Working through an antibody against a GGDEF domain, one change at a time

The difficulty with this site is that it is two surfaces in one. An exposed strand edge offers backbone hydrogen-bonding groups and greasy side chains, while the helix and loops around it carry acids and bases in close quarters. A binder has to satisfy the strand, cover the grease, and put each charge near its opposite. The target is a GGDEF domain-containing protein from Burkholderiaceae; domains of this family are best known for making the bacterial messenger cyclic di-GMP.

Everything here, structures and binding effects alike, is a computer's prediction and not a lab measurement.

Target sequence: MATKLARKRDLACVRIGFEEYLLDADKAMQAIKLFRESVRCRRHFAGSHKCQYVVGEKPELELMLVDAEQVLMPRDLPAIGSDVD

Starting antibody, heavy chain (HC) then light chain (LC): VH: EVQLVESGGGVVQPGRSLRLSCAASGFTLSQYAIHWVRQAPGKGLEWVAVIENIEGKTYYADSVKGRFTISRDNSKSTLYLQMNNLRAEDTAVYYCARLYGLDLPNLRIGTSGSDYWGQGTLVTVSS VL: QSVLTQPPSVSAAPGQKVTISCSGSSSDIEKAYISWYQQLPGTAPKLLIYDNSKRASGIPDRFSGSKSGTSATLGITGLQTGDEADYYCGTWLVSSNTMVFGGGTKLTVL

In silico complex, binder last:
Amino acid sequence: MATKLARKRDLACVRIGFEEYLLDADKAMQAIKLFRESVRCRRHFAGSHKCQYVVGEKPELELMLVDAEQVLMPRDLPAIGSDVD
Amino acid sequence: EVQLVESGGGVVQPGRSLRLSCAASGFTLSQYAIHWVRQAPGKGLEWVAVIENIEGKTYYADSVKGRFTISRDNSKSTLYLQMNNLRAEDTAVYYCARLYGLDLPNLRIGTSGSDYWGQGTLVTVSS
Amino acid sequence: QSVLTQPPSVSAAPGQKVTISCSGSSSDIEKAYISWYQQLPGTAPKLLIYDNSKRASGIPDRFSGSKSGTSATLGITGLQTGDEADYYCGTWLVSSNTMVFGGGTKLTVL
């Protein structure tokens, strides 16, 4: 069963750190290009109302180009007892 | 169906130039890293070059740097290898290939664990 | 010096198991994701294993891959005469932005 996302659009799964996002492949590549220019950071509250940003390492990134057959809509999951991440 | 078809091979004299083409179909060429890999007669595989899909950057084996140029024309769905100043050592079957993945600094690029290779085109460099 | 070293040949009888090794420099291979390719006579290579141990699409489970330290291994069980081919390991080297292949191993099924 084809999904509505399978209007012959090319899709990709982007991972930024530990979170994964499915989107148009061309948009995914643009996002990856931008995040490759970034660094991880954490906020450091220095007491007053000022926030500082401590520079970390470059983010871990992944781009997985996907086939339409790999995309499953929630309504297409098995009805009984199944949970899919 | 994904297909890659190489063309442009032939016999050329040392010092001359040759341009190989790789016609791609069944996928959007600009979305994938595409490689050239060669194999001299009776020898193993030697990687030649790649054009990657994020920024269109190109990388080359040391044996061909400064002599070969990989490029693509996305409107024609065609990959090219311009080979200048050819040497006898460049004699090989040249394959274009869409490989399962590519690692860049801080980035892994992958697919569903599939690769696709053309049939190859023979380049012979001899006097 | 080859970055990836393979034995030039291996052989075994139909139905048996064979392994093919792929060894490289400690820092490059220890962190590398090794792939394995089969090249049948007169054909282009075909991916068997990627990411050290994952089978490519359509590859039967009698093909397996593993990696320990700087050494990677392709395993083939239930050998068939159709497995007679050249086998290559390969990897992308992020430090140089190049791909390298091992020298290849010719498998003969006797």
């Amino acid at each position: 069963m084809a999904t509505k996302l399978a209007r012959k659009r090319d899709l990709a799964c982007v991972r930024i750190g530990f979170e994964e996002y499915l989107l148009d492949a061309d948009k995914a590549m643009q996002a990856i290009k931008l995040f490759r220019e970034s660094v991880r950071c954490r906020r450091h509250f220095a007491g007053s109302h000022k926030c500082q940003y401590v520079v970390g390492e470059k983010p871990e990134l992944e781009l997985m180009l996907v086939d339409a057959e790999q995309v499953l809509m929630p309504r297409d999951l098995p009805a009984i007892g199944s949970d899919v991440d | 169906e994904v297909q890659l078809v190489e063309s442009g091979g032939g016999v050329v004299q040392p010092g001359r130039s040759l341009r190989l083409s790789c016609a791609a179909s069944g996928f959007t060429l600009s979305q994938y890293a595409i490689h050239w890999v060669r194999q001299a007669p009776g020898k193993g595989l030697e990687w030649v070059a790649v054009i990657e899909n994020i920024e269109g950057k190109t990388y080359y084996a040391d044996s061909v740097k400064g002599r070969f140029t990989i490029s693509r024309d996305n409107s024609k769905s065609t990959l090219y290898l311009q080979m200048n100043n050819l040497r006898a050592e460049d004699t090989a079957v040249y394959y274009c290939a869409r490989l399962y993945g590519l690692d860049l600094p801080n980035l892994r690029i992958g697919t569903s664990g599939s690769d696709y290779w053309g049939q190859g085109t023979l380049v012979t460099v001899s006097s | 010096q080859s970055v990836l070293t393979q034995p030039p040949s291996v052989s075994a009888a139909p139905g048996q198991k064979v392994t093919i090794s792929c060894s490289g420099s400690s820092s490059d291979i220890e962190k590398a994701y090794i792939s394995w390719y089969q090249q049948l006579p007169g054909t282009a290579p075909k991916l068997l294993i990627y990411d050290n141990s994952k089978r490519a699409s359509g590859i039967p489970d009698r093909f397996s891959g593993s990696k320990s330290g700087t050494s990677a291994t392709l395993g083939i069980t239930g050998l068939q005469t159709g497995d007679e081919a050249d086998y290559y390991c390969g990897t992308w080297l992020v430090s140089s932005n190049t791909m390298v292949f091992g020298g290849g191993t010719k498998l003969t099924v006797l």

Residues are numbered sequentially along each chain shown. All the modelled contacts came from HC. In CDR-H3, Asn106, Arg108 and Gly110 paired backbone to backbone with the target strand at Leu61, Leu63 and Leu65, and Leu107 sat against Ile32, Arg36, Leu61 and Glu62. CDR-H1 and CDR-H2 covered the helix around Asp26, Met29 and Lys33. Each mutant below was built on the running best at that point.

The first mutant combined HC S30R in CDR-H1 with HC S114R at the end of CDR-H3. Ser30 only grazed target Met29, and Ser114 had no steady contact. The short version for S30R plus S114R: likely better binding, so both were kept. Arg30 formed a salt bridge with target Asp26, a sensible match of opposite charges, while Arg114 still touched nothing steadily. The pair shares the credit.

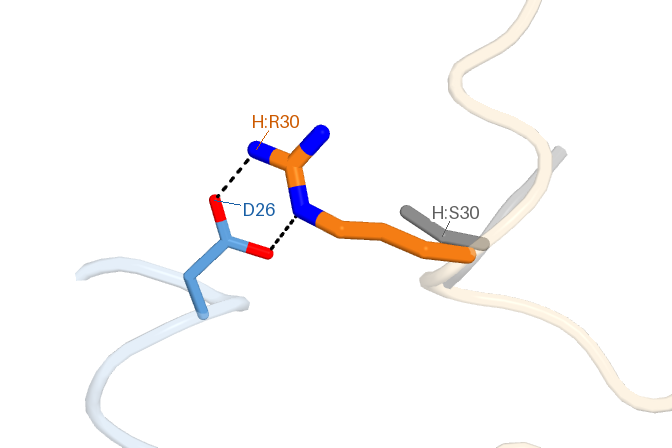
Close-up of HC S30R near target Asp26, with the old side chain gray, the new one orange and the target blue. Here and below, any dashes link polar atoms that lie close in one sampled model; the text counts only contacts that most of the models share.

Next came HC R108K with HC I109A, mid-CDR-H3. Arg108 held backbone hydrogen bonds to target Leu61 and Leu63, and Ile109 lightly touched Leu63. Under R108K plus I109A, binding to the target is predicted to be much worse, and the running best stood. The model found no trustworthy placement for this mutant, so there are no contacts to interpret. Alanine's smaller greasy surface may have contributed.

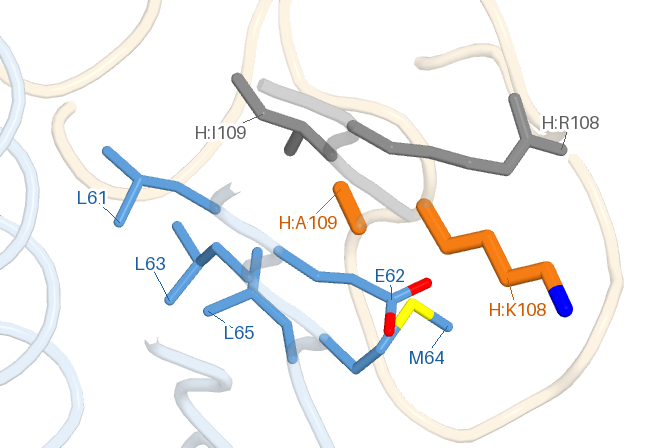
HC R108K and I109A laid onto the earlier design's pose, with target Leu61, Glu62, Leu63, Met64 and Leu65.

The next mutant paired HC Q31G in CDR-H1 with HC T111R in CDR-H3. Gln31 hydrogen-bonded to target Asp26 and rested against Asp10 and Met29; Thr111 made slight contact with Met64 and Leu65. If Q31G and T111R go ahead, the running best will probably be the better binder of the target by a wide margin. It stayed in place. Again the pose was unreliable, though glycine has no side chain to replace what Gln31 was doing.

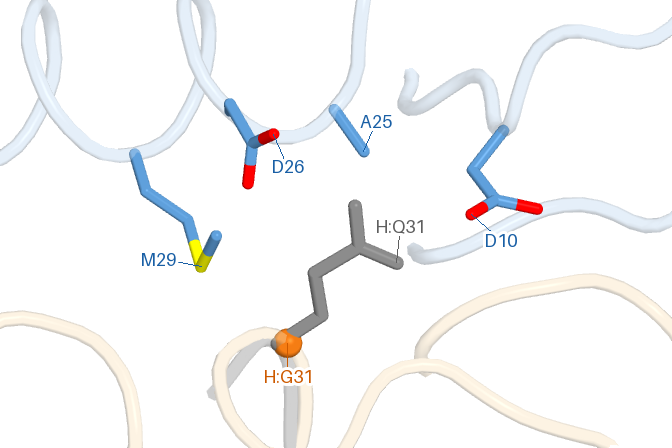
HC Q31G laid onto the earlier design's pose, with target Asp10, Ala25, Asp26 and Met29.

HC G110R was tried alone. Gly110 contributed backbone hydrogen bonds to target Leu63 and Leu65. The short version for G110R: likely better binding, and it became part of the running best. The backbone pairing survived, Arg108 now leaned on Glu62, and Ile109 settled against Leu63. The new side chain made no steady contact of its own, so the benefit may come from placing positive charge in the neighborhood of acidic Glu62.

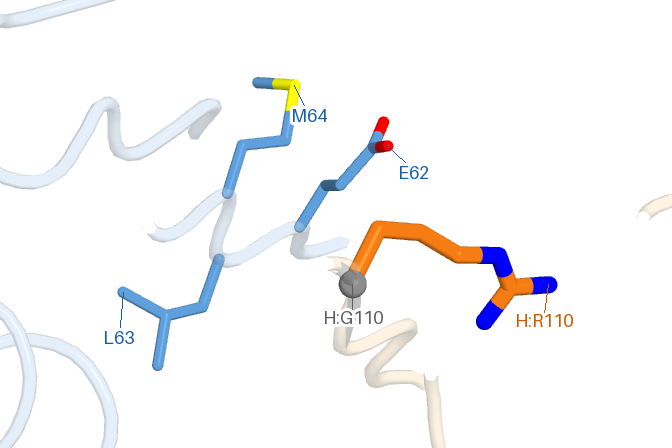
Close-up of HC G110R, with target Glu62, Leu63 and Met64.

HC R30L and HC I54Q went in together. Arg30 held its salt bridge to target Asp26, and Ile54 in CDR-H2 nestled against Met29, Ile32 and Lys33. Under R30L plus I54Q, binding to the target is predicted to be far worse, so neither was kept. Leu30 had no steady contact, and Gln54 reached only Met29. Gln31 also lost Met29, and Ser112 lost its hydrogen bond to Asp67. A polar side chain probably suits the greasy patch less well than isoleucine, but the two changes weren't separated.

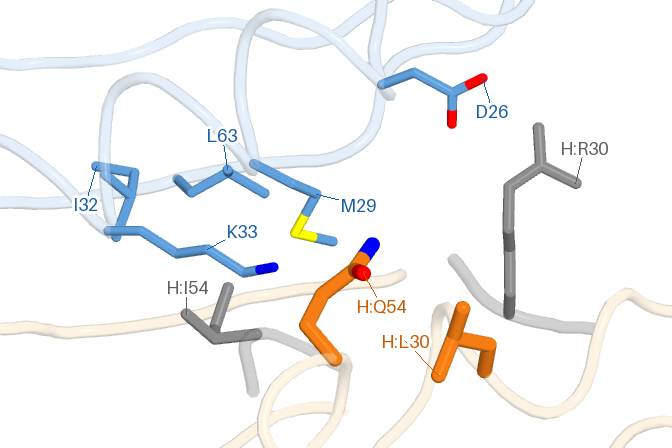
Close-up of HC R30L and I54Q, with target Asp26, Met29, Ile32, Lys33 and Leu63.

Then HC P105G and HC R110N, both in CDR-H3. Pro105 made a backbone hydrogen bond to target Arg36, and Arg110 carried the backbone bonds to Leu63 and Leu65. If P105G and R110N go ahead, the running best will likely be the better binder of the target, and by a lot. It was left unchanged. Gly105 lost its bond, and Asn110 gained one to Glu62 but kept only the Leu63 backbone pairing. Fewer strand and helix contacts, plus a lost positive charge, plausibly explain the drop.

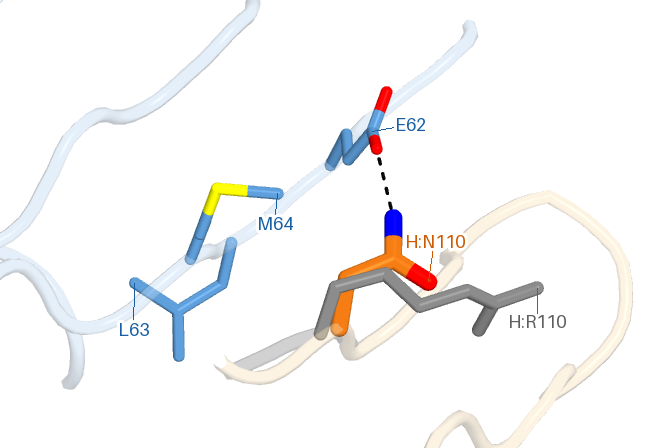
Close-up of HC R110N, with target Glu62, Leu63 and Met64.

HC N106R and HC T111Y followed. Asn106 touched target Lys58, hydrogen-bonded to the backbone of Pro59 and paired with Leu61; Thr111 just brushed Leu65. The short version for N106R plus T111Y: likely no change, so the running best was retained. Arg106 formed a salt bridge with Glu60, and Tyr111 lay against Leu65, but Leu104 lost Arg36 and Ser112 lost Asp67. Gains and losses seem to have roughly cancelled.

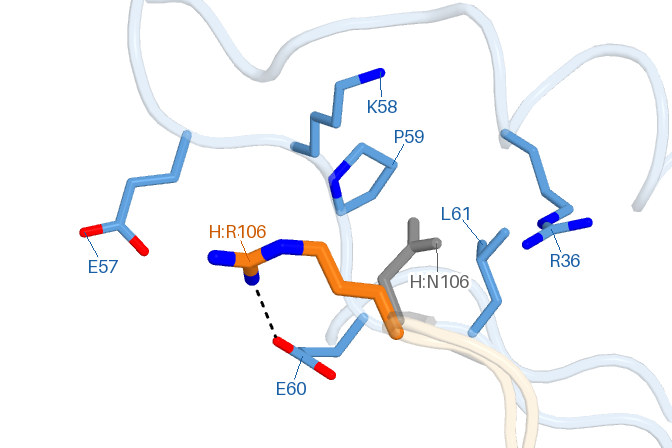
Close-up of HC N106R, with target Arg36, Glu57, Lys58, Pro59, Glu60 and Leu61.

The next mutant joined HC L104I and HC L107G. Leu104 sat on target Arg36, and Leu107 covered Ile32, Arg36, Leu61 and Glu62. Under L104I plus L107G, binding to the target is predicted to be far worse, and both were dropped. Ile104 moved to Leu61, while Gly107 scarcely touched Leu61. Ile109 picked up Ile32, apparently not enough to make up for the missing bulk of Leu107.

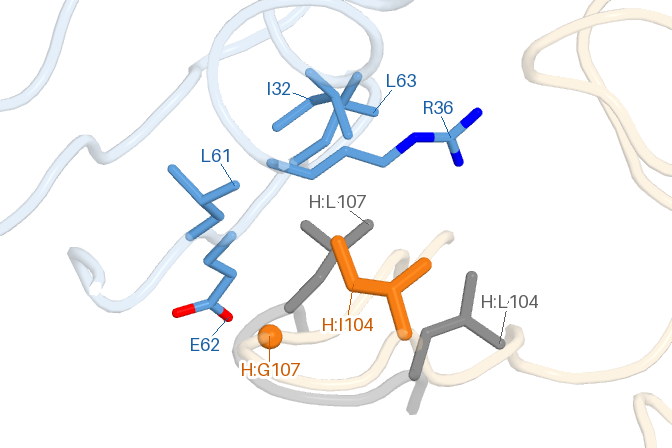
Close-up of HC L104I and L107G, with target Ile32, Arg36, Leu61, Glu62 and Leu63.

HC R110Y came with HC S112V. Arg110 supplied backbone bonds to target Leu63 and Leu65, and Ser112 hydrogen-bonded to Asp67. If R110Y and S112V go ahead, the running best will likely be the better binder of the target. It carried on as before. Tyr110 kept the backbone bonds and added contacts with Glu62 and Met64, while Val112 shifted to Gln70. Extra contact did not help; valine's inability to hydrogen-bond Asp67 through its side chain is one likely cost.

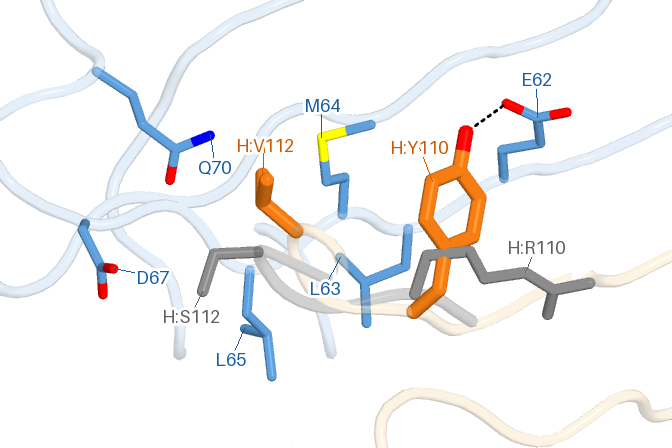
Close-up of HC R110Y and S112V, with target Glu62, Leu63, Met64, Leu65, Asp67 and Gln70.

HC D103E and HC S112Q were next. Asp103 had no steady target contact, and Ser112 was hydrogen-bonded to target Asp67. The short version for D103E plus S112Q: likely better binding, and both joined the running best. Glu103 still touched nothing steadily, Gln112 rested against Asp67, and Arg114, carried since the first mutant, now formed a salt bridge with Asp67. That opposite-charge pair is a reasonable explanation, though the two changes can't be told apart.

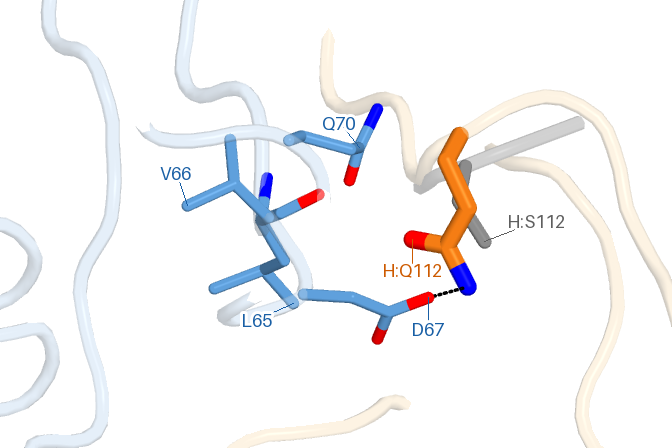
Close-up of HC S112Q, with target Leu65, Val66, Asp67 and Gln70.

HC P105E and HC R110F were then combined. Pro105 gave a backbone hydrogen bond to target Arg36, and Arg110 the backbone bonds to Leu63 and Leu65. Under P105E plus R110F, binding to the target is predicted to be worse, so the running best held. Glu105 even added a salt bridge to Lys58, and Phe110 covered Glu62 and Met64. But Arg108 lost its salt bridge with Glu62, and an aromatic ring cannot replace Arg110's charge there.

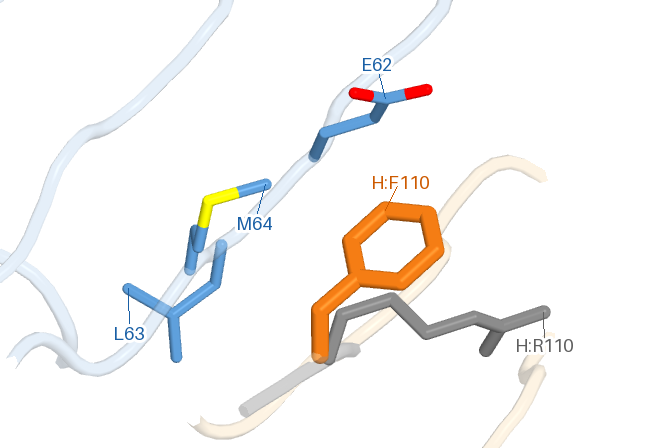
Close-up of HC R110F, with target Glu62, Leu63 and Met64.

HC R110M was tested with HC Q112Y. Arg110 had the same two backbone bonds, and Gln112 lay against target Asp67. If R110M and Q112Y go ahead, the running best will probably be the better binder of the target. It was not replaced. Met110 touched Glu62 and Met64, and Tyr112 gained a backbone pairing with Leu65 and contact with Gln70. Arg108 again lost its salt bridge to Glu62, so losing charge beside that acid probably outweighed the added contact.

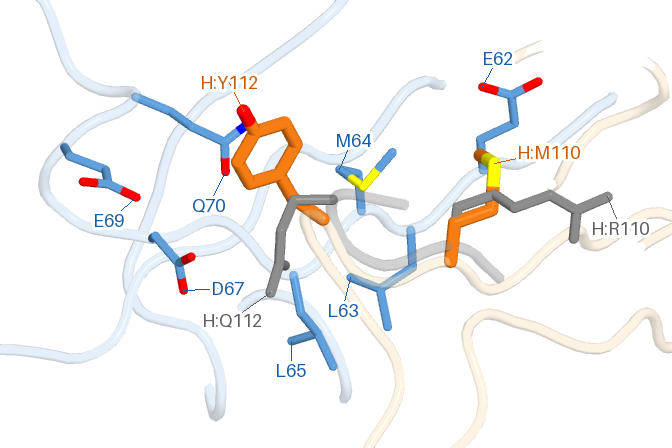
Close-up of HC R110M and Q112Y, with target Glu62, Leu63, Met64, Leu65, Asp67, Glu69 and Gln70.

HC E55D was joined to HC R110A. Glu55 in CDR-H2 rested on target Lys33, and Arg110 kept up its backbone bonds to Leu63 and Leu65. The short version for E55D plus R110A: likely much worse binding, and neither went forward. The shorter Asp55 made a salt bridge with Arg36 instead, and Ala110 held the backbone bonds. Contacts by Gln31, Leu104 and Arg108 thinned out, and Ala110 brought no charge.

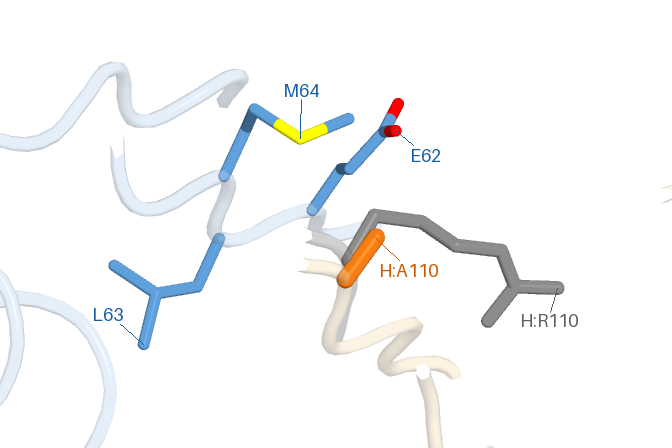
Close-up of HC R110A, with target Glu62, Leu63 and Met64.

HC R30S was a lone change, undoing an earlier one. Arg30 was in its salt bridge with target Asp26. Under R30S, binding to the target is predicted to be essentially unaffected, and Arg30 stayed in the running best. Ser30 only skimmed Met29. This surface salt bridge apparently added little by this stage.

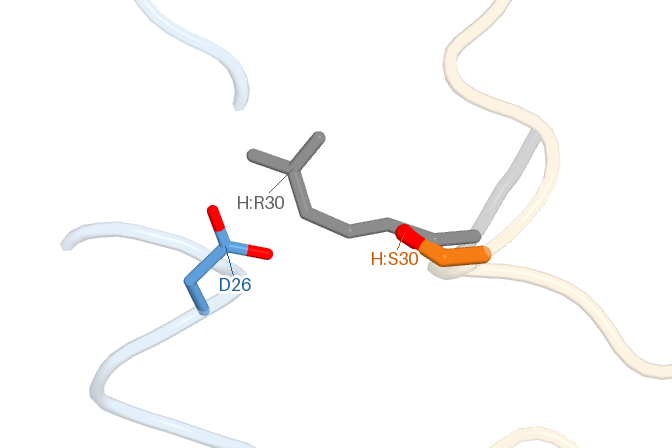
Close-up of HC R30S, with target Asp26.

HC L107Y and HC R114G came as a pair. Leu107 covered target Ile32, Arg36, Leu61 and Glu62, and Arg114 was salt-bridged to Asp67. If L107Y and R114G go ahead, the running best will likely be much the better binder of the target. It remained. Tyr107 lost Glu62, Gly114 lost the salt bridge, and Asn106 lost its backbone pairing with Leu61. The larger, more polar tyrosine probably fits this pocket of contacts poorly, but losing Arg114 could matter too.

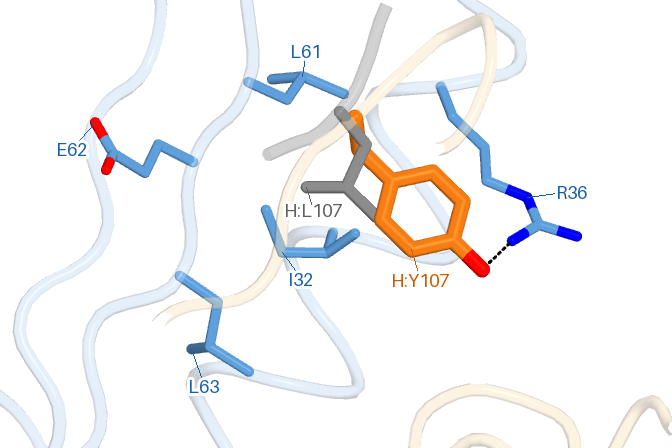
Close-up of HC L107Y, with target Ile32, Arg36, Leu61, Glu62 and Leu63.

HC I109L was made with HC T111P. Ile109 rested on target Leu63, and Thr111 grazed Leu65. The short version for I109L plus T111P: likely far worse binding, so the running best was kept. Both new residues touched the same target residues as before. The salt bridge from Arg114 to Asp67 disappeared, which may be part of the cause, but the contacts don't fully explain so large a drop.

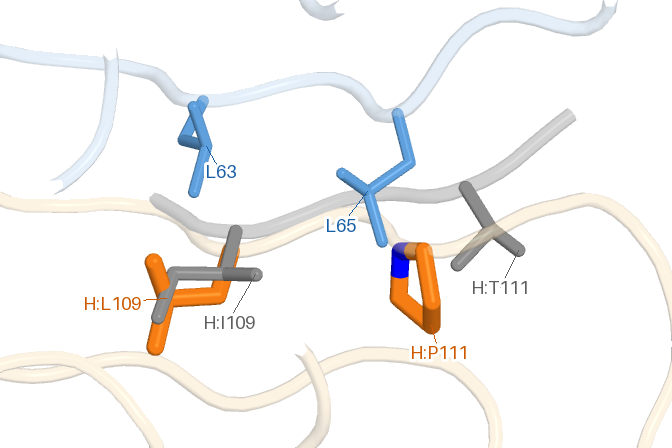
Close-up of HC I109L and T111P, with target Leu63 and Leu65.

Last came HC T111N with HC Q112D. Thr111 made slight contact with target Leu65, and Gln112 sat against Asp67. Under T111N plus Q112D, binding to the target is predicted to be far worse, and both were rejected. No dependable pose emerged. Setting Asp112 near Asp67 would bring like charges together, a likely penalty.

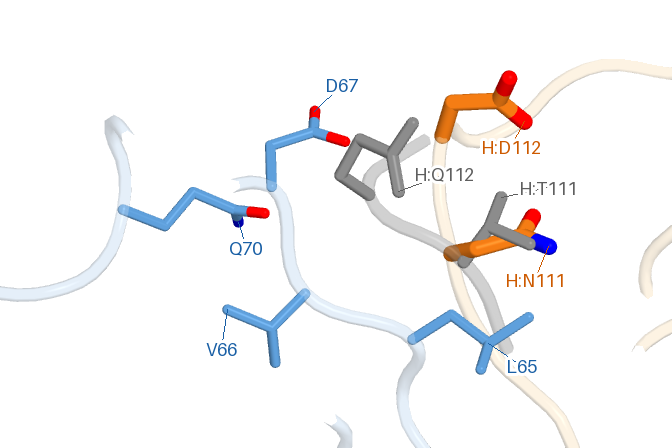
Close-up of HC T111N and Q112D, with target Leu65, Val66, Asp67 and Gln70.

The overall best was therefore the mutant that introduced D103E and S112Q, which also carried S30R, G110R and S114R. It is predicted to bind far better than the starting antibody.

Final sequence, HC then LC: VH: EVQLVESGGGVVQPGRSLRLSCAASGFTLRQYAIHWVRQAPGKGLEWVAVIENIEGKTYYADSVKGRFTISRDNSKSTLYLQMNNLRAEDTAVYYCARLYGLELPNLRIRTQGRDYWGQGTLVTVSS VL: QSVLTQPPSVSAAPGQKVTISCSGSSSDIEKAYISWYQQLPGTAPKLLIYDNSKRASGIPDRFSGSKSGTSATLGITGLQTGDEADYYCGTWLVSSNTMVFGGGTKLTVL

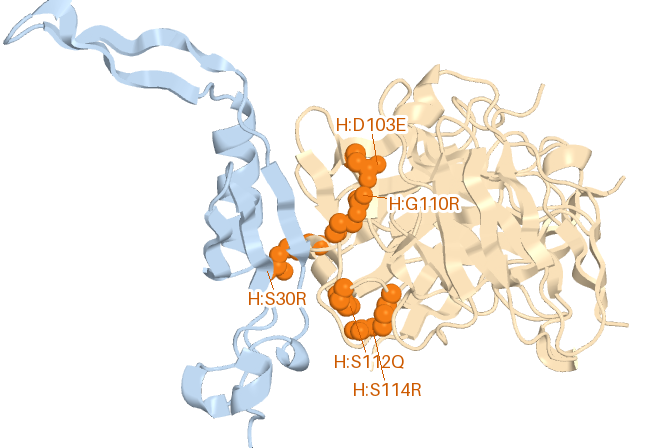
The whole final complex, target pale blue and binder pale orange, with side chains that differ from the start as orange spheres.

So what does this target want? The predictions favor a CDR-H3 that runs along the strand, with HC 106, 108 and 110 pairing with target Leu61, Leu63 and Leu65. Pairing alone is not enough: Ala110, Tyr110, Phe110 and Met110 all kept it and still came in mutants that ranked lower. Arginine at 110 has the clearest support, because G110R improved the prediction by itself; every later replacement there arrived with a partner change.

At 107, the predictions favor leucine, a mid-sized greasy side chain; glycine and tyrosine both appeared in much weaker pairs. Isoleucine looks the safer choice at 54 and 109, and Gln31 and Arg108 are worth keeping, though none of these was tested alone. Pro105 and Glu55 deserve the same caution.

Near target Asp67, the predictions favor a polar, uncharged Gln112 with a positive Arg114. Avoid an acid at 112, and be wary of valine or tyrosine. There is more freedom elsewhere: serine matched arginine at 30, and Arg106 with Tyr111 came out even. Arginine, proline and asparagine at 111 all sat in much weaker pairs, so threonine is the cautious pick. Above all, more contact did not reliably mean better predicted binding; matching charge while keeping the greasy core did more.